# Redesigning a nanobody against a TY-Chap domain protein

The target was a TY-Chap central domain-containing protein from Bacteroidales.

Target sequence: MMTTKEIITKVVEKMGYRPEVDDDGDIYFWYQMKAIYVLTNGDDNFISIMHPQFYEIEEGQEALVLTVCNKMTRELKTVKVFLDKTFTSVSGTCELYFTDEDMLEKTLERALEVFGVLRTLFRLKMKEMEKE

Starting nanobody, numbered sequentially: QVQLQESGGGLVQAGGSLRLSCAASGQLSDVLLMGWFRQAPGKEREFVALILRKGIFQYYADSVQGRFTISRDNAETTVYLQMNSLKPEDTAVYYCAAEGHEESPDDDDFDYWGQGTQVTVSS

Here is the predicted structure of the unmutated complex.
């Protein structure tokens, strides 16, 4: 019986990526020159993938950033965006409990497309909201 | 190096439709996404729509959601903007733009731009 991390590693490799393990035991891989982190919480068949700190928050922008995060999370499929605990940057994540490898692969494929454009989308939405 | 050329602009009555095309050439393997921006006289250029060059992700500005549709051809070299239910406020020069895989942290402008095509919507 494969562990959750072994299942995730197998799927990510099948998709054509090269997952690695950092010093803390977290799995990560490169997608379009972005480090994507794979986090687990000890639950069977749970995955969180994260594109950390893709947007740095400038002083005075916090209310606007929160509004854009809320709007983007409402609009985007599979991916949510949020401020980190220190309120200094925005991160994106996709979290799910998966039933099988096919479900995981298809969901990751869609989530990675969004991760690839998160910073661009965030900047475009910030500019749009500043005009309002 | 990528070159973009727009076509399909013109004069149309309010409520009408128009289809813009953007032909891309050059090193297309460097392109992550393509999109449309527009600039009305005396206003800043504003985002309209974008599409991944490969994949299914698309995104629209609030002002055009439900009226405009971005798409691409099967060869992934031409991007289209189908504009329906046009309004006088849609009058602008429409620009095709493309962004590569490598994003600069200091600059969020798109990397490549076309020359623009005029769209005029009469009341």
């Amino acid at each position: 019986m494969m562990t959750t991390k072994e299942i995730i590693t197998k799927v990510v490799e099948k998709m054509g990526y090269r997952p690695e393990v950092d010093d803390d035991g977290d799995i990560y891989f490169w997608y379009q020159m972005k480090a994507i982190y794979v986090l687990t919480n000890g639950d069977d068949n749970f995955i969180s993938i994260m594109h950390p700190q893709f947007y740095e928050i400038e002083e005075g922008q916090e209310a606007l950033v929160l509004t854009v995060c809320n709007k983007m999370t409402r609009e985007l499929k599979t991916v949510k965006v949020f401020l980190d605990k220190t309120f200094t940057s925005v991160s994106g994540t996709c979290e799910l409990y998966f039933t099988d490898e096919d479900m995981l692969e298809k969901t990751l494929e869609r989530a990675l497309e969004v991760f690839g454009v998160l910073r661009t989308l965030f900047r475009l939405k910030m500019k749009e909201m500043e005009k309002e | 190096q990528v070159q973009l050329q727009e076509s399909g602009g013109g004069l149309v009555q309010a409520g009408g439709s128009l289809r813009l095309s953007c032909a891309a050439s050059g090193q297309l393997s460097d392109v992550l996404l393509m999109g449309w921006f527009r600039q009305a006289p005396g206003k800043e250029r504003e985002f309209v729509a974008l599409i991944l060059r490969k994949g299914i992700f698309q995104y629209y500005a609030d002002s055009v959601q439900g009226r405009f549709t971005i798409s691409r051809d099967n060869a992934e070299t031409t991007v289209y903007l189908q504009m329906n239910s046009l309004k006088p406020e849609d009058t602008a020069v429409y620009y095709c733009a493309a962004e590569g895989h490598e994003e600069s942290p200091d600059d969020d402008d798109f990397d490549y731009w076309g020359q623009g095509t005029q769209v005029t919507v009469s009341s």

Nothing was tested at the bench: all structures and effects on binding are a model's predictions.

## Round 1: p.Ile56Asp and p.Tyr59Lys

The CDR2 replacements p.Ile56Asp and p.Tyr59Lys came out far behind the starting nanobody in the prediction. Asp56 lost isoleucine's packing against target Arg110. Tyr59 had hydrogen-bonded to target Glu75 and Lys125; Lys59 formed a salt bridge with Glu75 but left Lys125, which also lost its bridge to binder Asp62. Either replacement could have been responsible, and neither was kept.

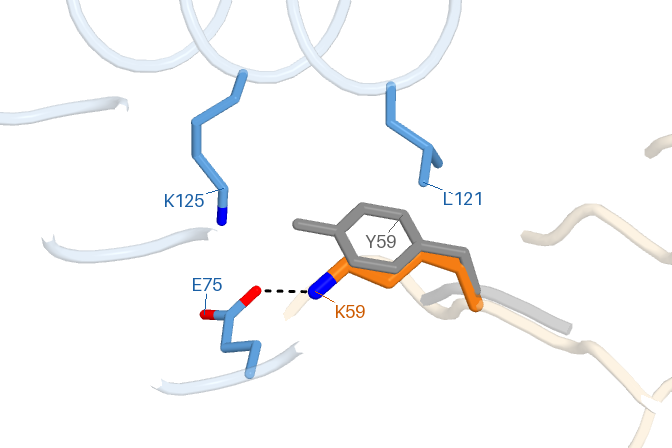
The p.Tyr59Lys site, with the old side chain gray, the new one orange, and target Glu75, Leu121 and Lys125 blue. The close-ups each come from a single predicted structure, whose polar contacts are dashed; only those that persist from model to model count as bonds in the text.

## Round 2: p.Glu103Asp and p.Pro105Gln

In CDR3, p.Glu103Asp and p.Pro105Gln were predicted to be tolerated. Both new residues rested against target Arg119, which Glu103 had only grazed, and Gln105 preserved the backbone hydrogen bond to it. The extra contact brought no clear benefit, so the parent sequence, the best design so far, stayed unchanged.

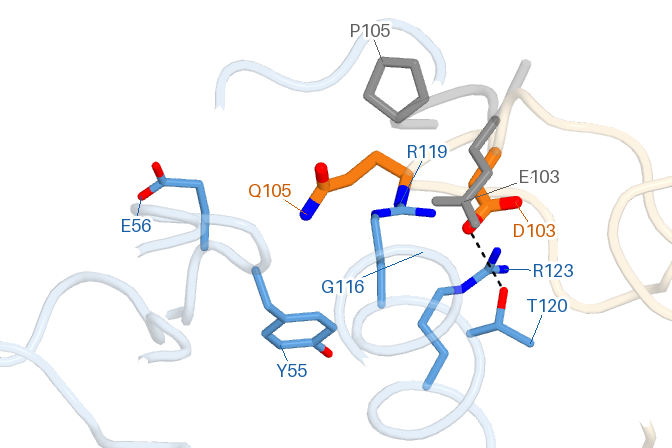
The p.Glu103Asp and p.Pro105Gln sites near target Arg119, Thr120 and Arg123.

## Round 3: p.Pro105Asp

With p.Pro105Asp, the nanobody was about as likely to bind as before, by the model. Backbone hydrogen bonds from binder positions 105 and 107 to target Arg119 and Arg123 disappeared, suggesting that they mattered little. Pro105 stayed.

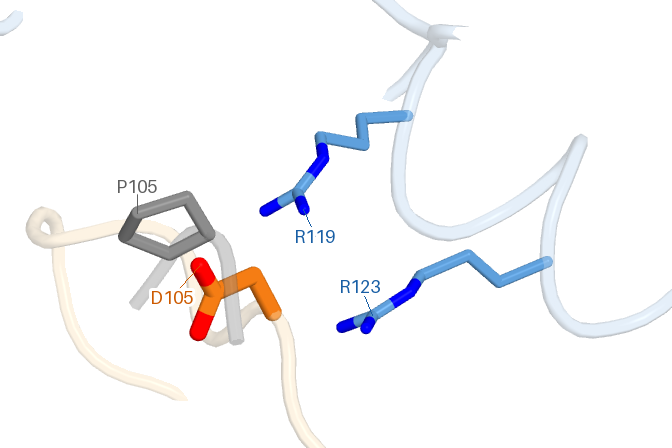
The p.Pro105Asp site with target Arg119 and Arg123.

## Round 4: p.Gly55Asn

The CDR2 replacement p.Gly55Asn was predicted to be severely damaging and was dropped. Gly55 had brushed target Glu113, whereas Asn55 found no stable partner. Binder Ile56 and Tyr59 lost hydrogen bonds to target Glu113 and Lys125, and binder Phe57 left target Val117. Asparagine may have unsettled the loop while offering nothing in return.

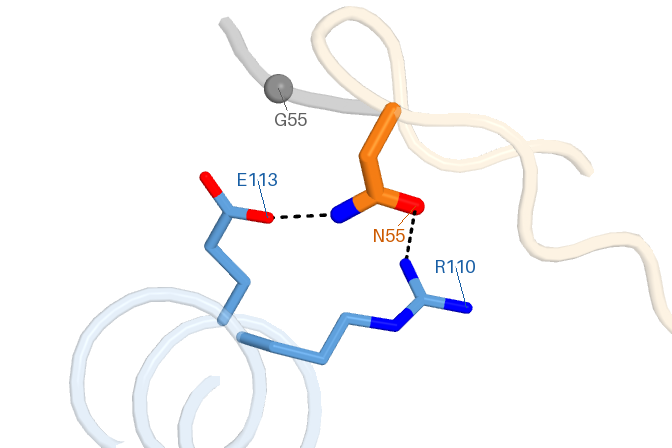
The p.Gly55Asn site with target Arg110 and Glu113.

## Round 5: p.Gly55Ile and p.Tyr59Phe

Together, p.Gly55Ile and p.Tyr59Phe came out ahead in the prediction and entered the parent sequence. Ile55 lay against target Arg110 and Glu113, whose side chains offer nonpolar stems beneath their charged tips. Phe59 gave up tyrosine's hydrogen bonds but added target Leu76 to its packing partners, Leu121 and Lys125.

Nearby contacts shifted too: binder Leu52 reached target Val117, while binder Ile56 lost its packing on Arg110. Better nonpolar packing plausibly explains the gain, though neither replacement was tested alone.

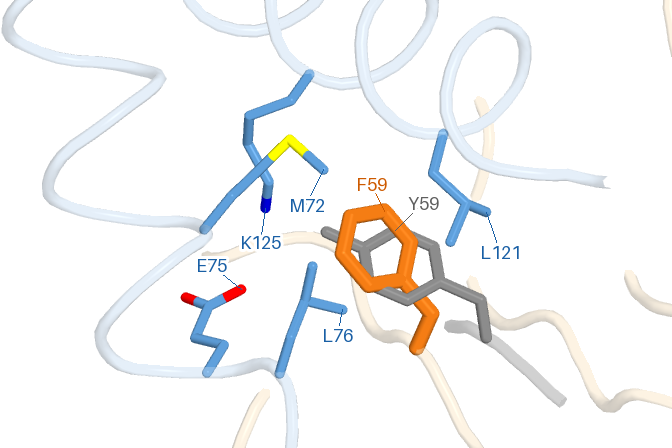
The p.Tyr59Phe site among target Glu75, Leu76, Leu121 and Lys125.

## Round 6: p.Leu52Phe and p.Glu102Phe

The design carrying p.Leu52Phe and p.Glu102Phe was inferior to the new parent sequence by the score and was set aside. In CDR2, Phe52 reached beyond target Val117 to Val114 and Leu121, but binder Phe57 lost those two partners, as though displaced by the larger neighbor. CDR3 position 102 made no lasting contact before or after.

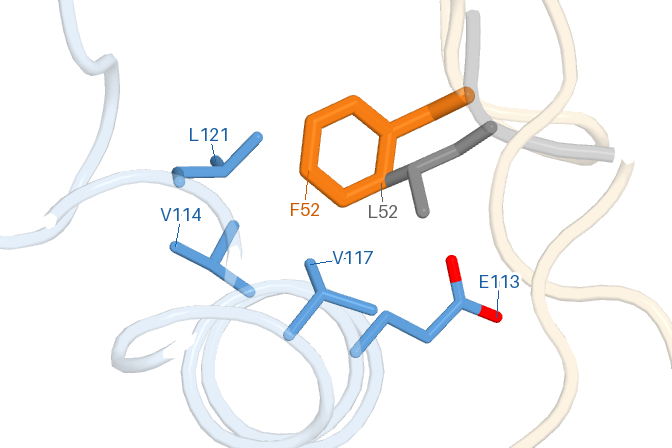
The p.Leu52Phe site with target Glu113, Val114, Val117 and Leu121.

## Round 7: p.Ile55Asp and p.Asp107Phe

Combining p.Ile55Asp with p.Asp107Phe made binding less likely, by the model, and neither was retained. Asp55 lost isoleucine's contacts with target Arg110 and Glu113, perhaps repelled by the glutamate. In CDR3, Phe107 traded a glancing contact with target Arg123 for packing against Lys127, which did not rescue the pair.

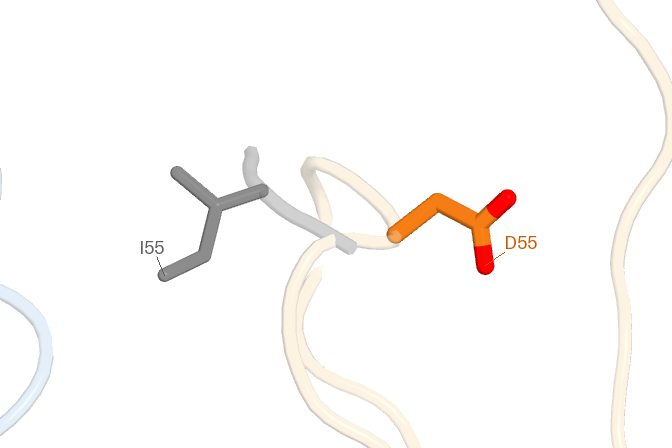
The p.Ile55Asp site, with the old binder overlaid on the new pose.

## Round 8: p.Leu33Ile and p.Ile55Ala

The pair p.Leu33Ile and p.Ile55Ala came out behind in the prediction and was discarded. In CDR1, Ile33 touched target Val117 as leucine had. Ala55 made a backbone hydrogen bond to target Glu113 but no longer packed against it or Arg110. That loss is the likelier cause, although it was not isolated.

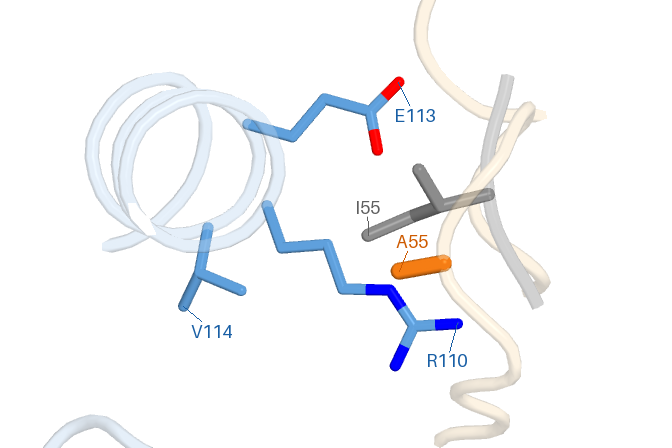
The p.Ile55Ala site with target Arg110, Glu113 and Val114.

## Round 9: p.Ser104Ala

By the score, p.Ser104Ala was level with the parent sequence. Ser104 in CDR3 had made a backbone hydrogen bond to target Arg123, while alanine had no persistent contact. The bond appeared dispensable, but serine stayed.

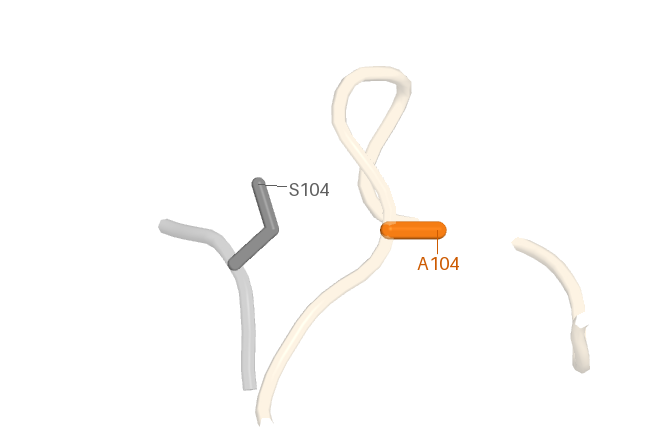
The p.Ser104Ala site, with the old binder superimposed on the new pose.

## Round 10: p.Asp107Ile

The replacement p.Asp107Ile was predicted to be tolerated. Where Asp107 had skimmed target Arg123, isoleucine settled against Thr120, Arg123 and Leu124. The contacts do not explain why this brought no gain, and it was not carried forward.

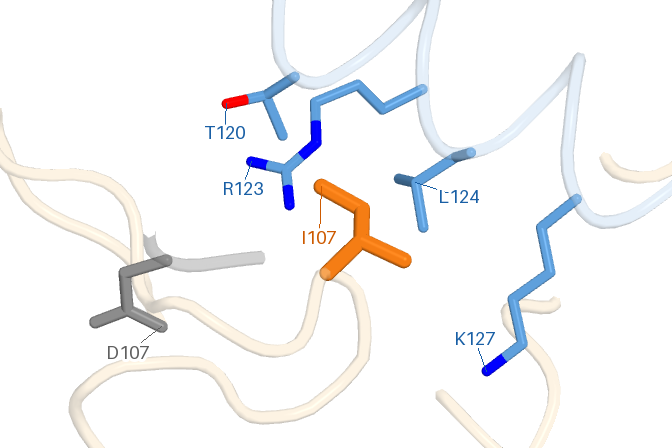
The p.Asp107Ile site with target Thr120, Arg123, Leu124 and Lys127, the old binder overlaid on the new pose.

## Round 11: p.Leu32Arg

In CDR1, p.Leu32Arg was predicted to be advantageous and joined the parent sequence. Leu32 had no regular partner. Arginine hydrogen-bonded to target Gln32 and the backbone of Gly116 and leaned on Val117, while binder Leu33 gained contact with target Leu121. Its long reach and hydrogen-bond donors apparently outweighed the nearby positive charge of target Lys34.

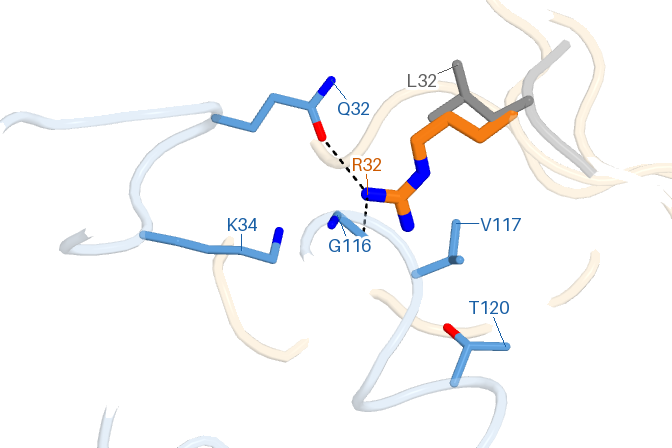
The p.Leu32Arg site with target Gln32, Lys34, Gly116 and Val117.

## Round 12: p.Asp108Gly

After p.Asp108Gly, binding was about as likely as for the updated parent sequence, by the model. Asp108 in CDR3 had formed salt bridges with target Arg119 and Arg123, whereas glycine only brushed Thr120 and Arg123. Such bridges may add little when water competes for the charges. Aspartate remained.

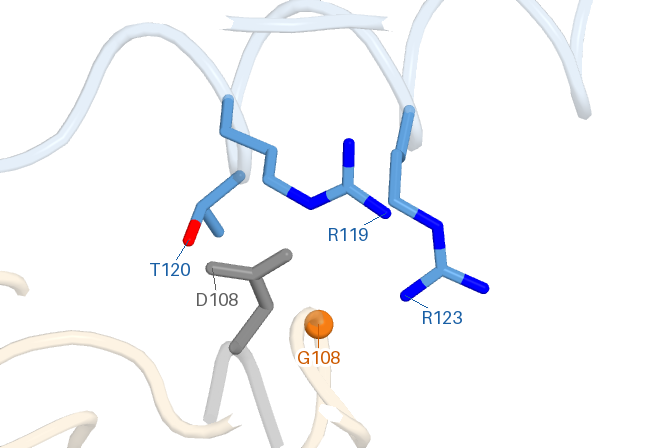
The p.Asp108Gly site with target Arg119, Thr120 and Arg123.

## Round 13: p.Lys54Arg and p.Asp108Gly

Pairing p.Lys54Arg with p.Asp108Gly came out about even in the prediction. In CDR2, Arg54 lay against target Glu113 just as lysine had, preserving the positive charge. Losing the salt bridges of binder Asp108 again had no evident cost. Neither replacement was adopted.

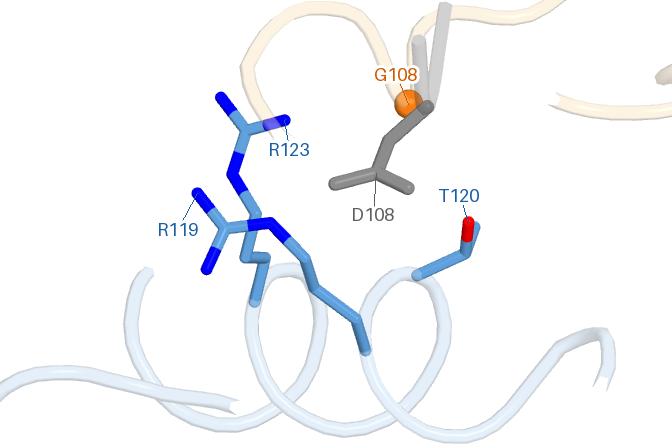
The p.Asp108Gly site in the paired design, beside target Arg119, Thr120 and Arg123.

## Round 14: p.Ile56Leu

The model predicted p.Ile56Leu to be tolerated. Binder Ile56 had made a backbone hydrogen bond to target Arg110, which leucine scarcely reached. That bond seemed to contribute little, and the parent sequence stood.

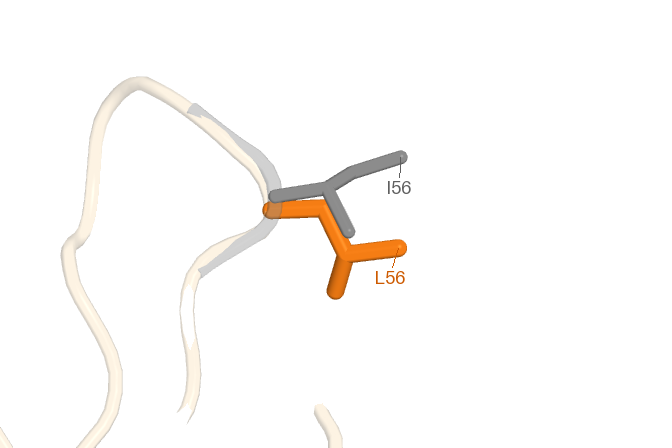
A close-up of p.Ile56Leu.

## Round 15: p.Ser104Leu

With p.Ser104Leu, the design was neither superior nor inferior by the score. In this background, neither serine nor leucine engaged the target consistently, so the added nonpolar bulk presumably had nothing to act on. Serine was retained.

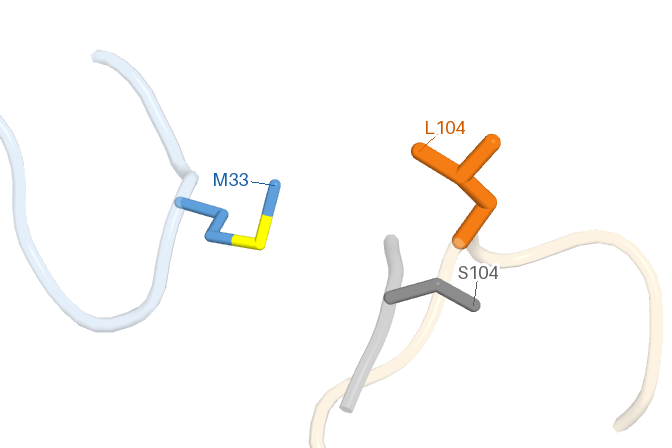
The p.Ser104Leu site with target Met33.

## Round 16: p.Phe59Glu

The replacement p.Phe59Glu left the nanobody far less likely to bind, by the model, and was rejected. Glutamate still touched target Leu121 and formed a salt bridge with Lys125, but it lost Leu76 and brought a negative charge close to Glu75. Binder Leu33 also lost contact with target Thr120 and Leu121. A salt bridge was apparently poor compensation for repulsion and the missing ring.

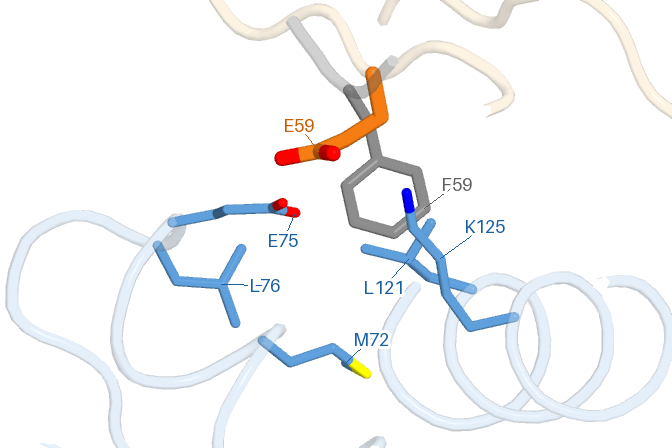
The p.Phe59Glu site among target Glu75, Leu76, Leu121 and Lys125.

## Round 17: p.Ile55Trp and p.Phe57Ile

Jointly, p.Ile55Trp and p.Phe57Ile were predicted to be damaging and were not kept. Trp55 maintained the packing against target Arg110 and Glu113. Ile57, however, only grazed target Leu76 and Val114 and lost Leu121, all partners of Phe57, and binder Phe59 also slipped off Leu76. This points toward position 57, without clearing tryptophan.

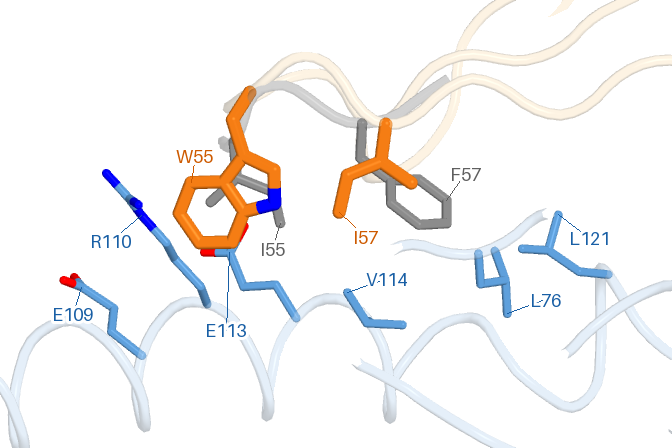
The p.Ile55Trp and p.Phe57Ile sites with target Leu76, Arg110, Glu113, Val114 and Leu121.

## The final design

The best design came from round 11 and carried p.Leu32Arg, p.Gly55Ile and p.Tyr59Phe. It came out far ahead of the start in the prediction, with a confidently modelled interface.

Final sequence: QVQLQESGGGLVQAGGSLRLSCAASGQLSDVRLMGWFRQAPGKEREFVALILRKIIFQFYADSVQGRFTISRDNAETTVYLQMNSLKPEDTAVYYCAAEGHEESPDDDDFDYWGQGTQVTVSS

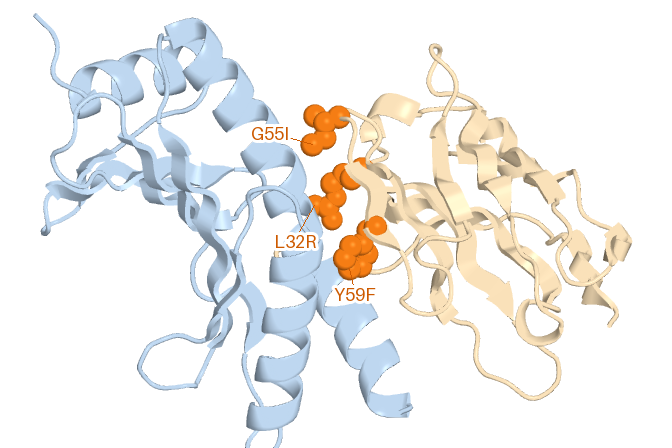
The final complex, with the target pale blue, the binder pale orange and side chains that differ from the start as orange spheres.

## What this target wants from a binder

The predictions favored nonpolar CDR2 side chains over target Leu76, Val114, Val117 and Leu121: phenylalanines at binder positions 57 and 59, with the smaller leucine at 52. They also favored isoleucine at 55 against target Arg110 and Glu113, though only paired replacements support that choice. Arginine at binder position 32, reaching target Gln32 and Gly116, was the one gain shown in isolation. Binder Phe37, Phe47 and Phe110 covered target Leu124 but were never varied.

The predictions argued against charge at binder position 59, most directly glutamate, and against asparagine at 55. Paired replacements also cast doubt on alanine, aspartate or tryptophan at 55, extra bulk at 52 and removing the ring at 57. Replacements confined to CDR3 positions 103 to 108 changed little, even when they added packing or removed salt bridges. The favored binder kept its aromatic CDR2 contacts intact and added a long hydrogen-bond donor from CDR1.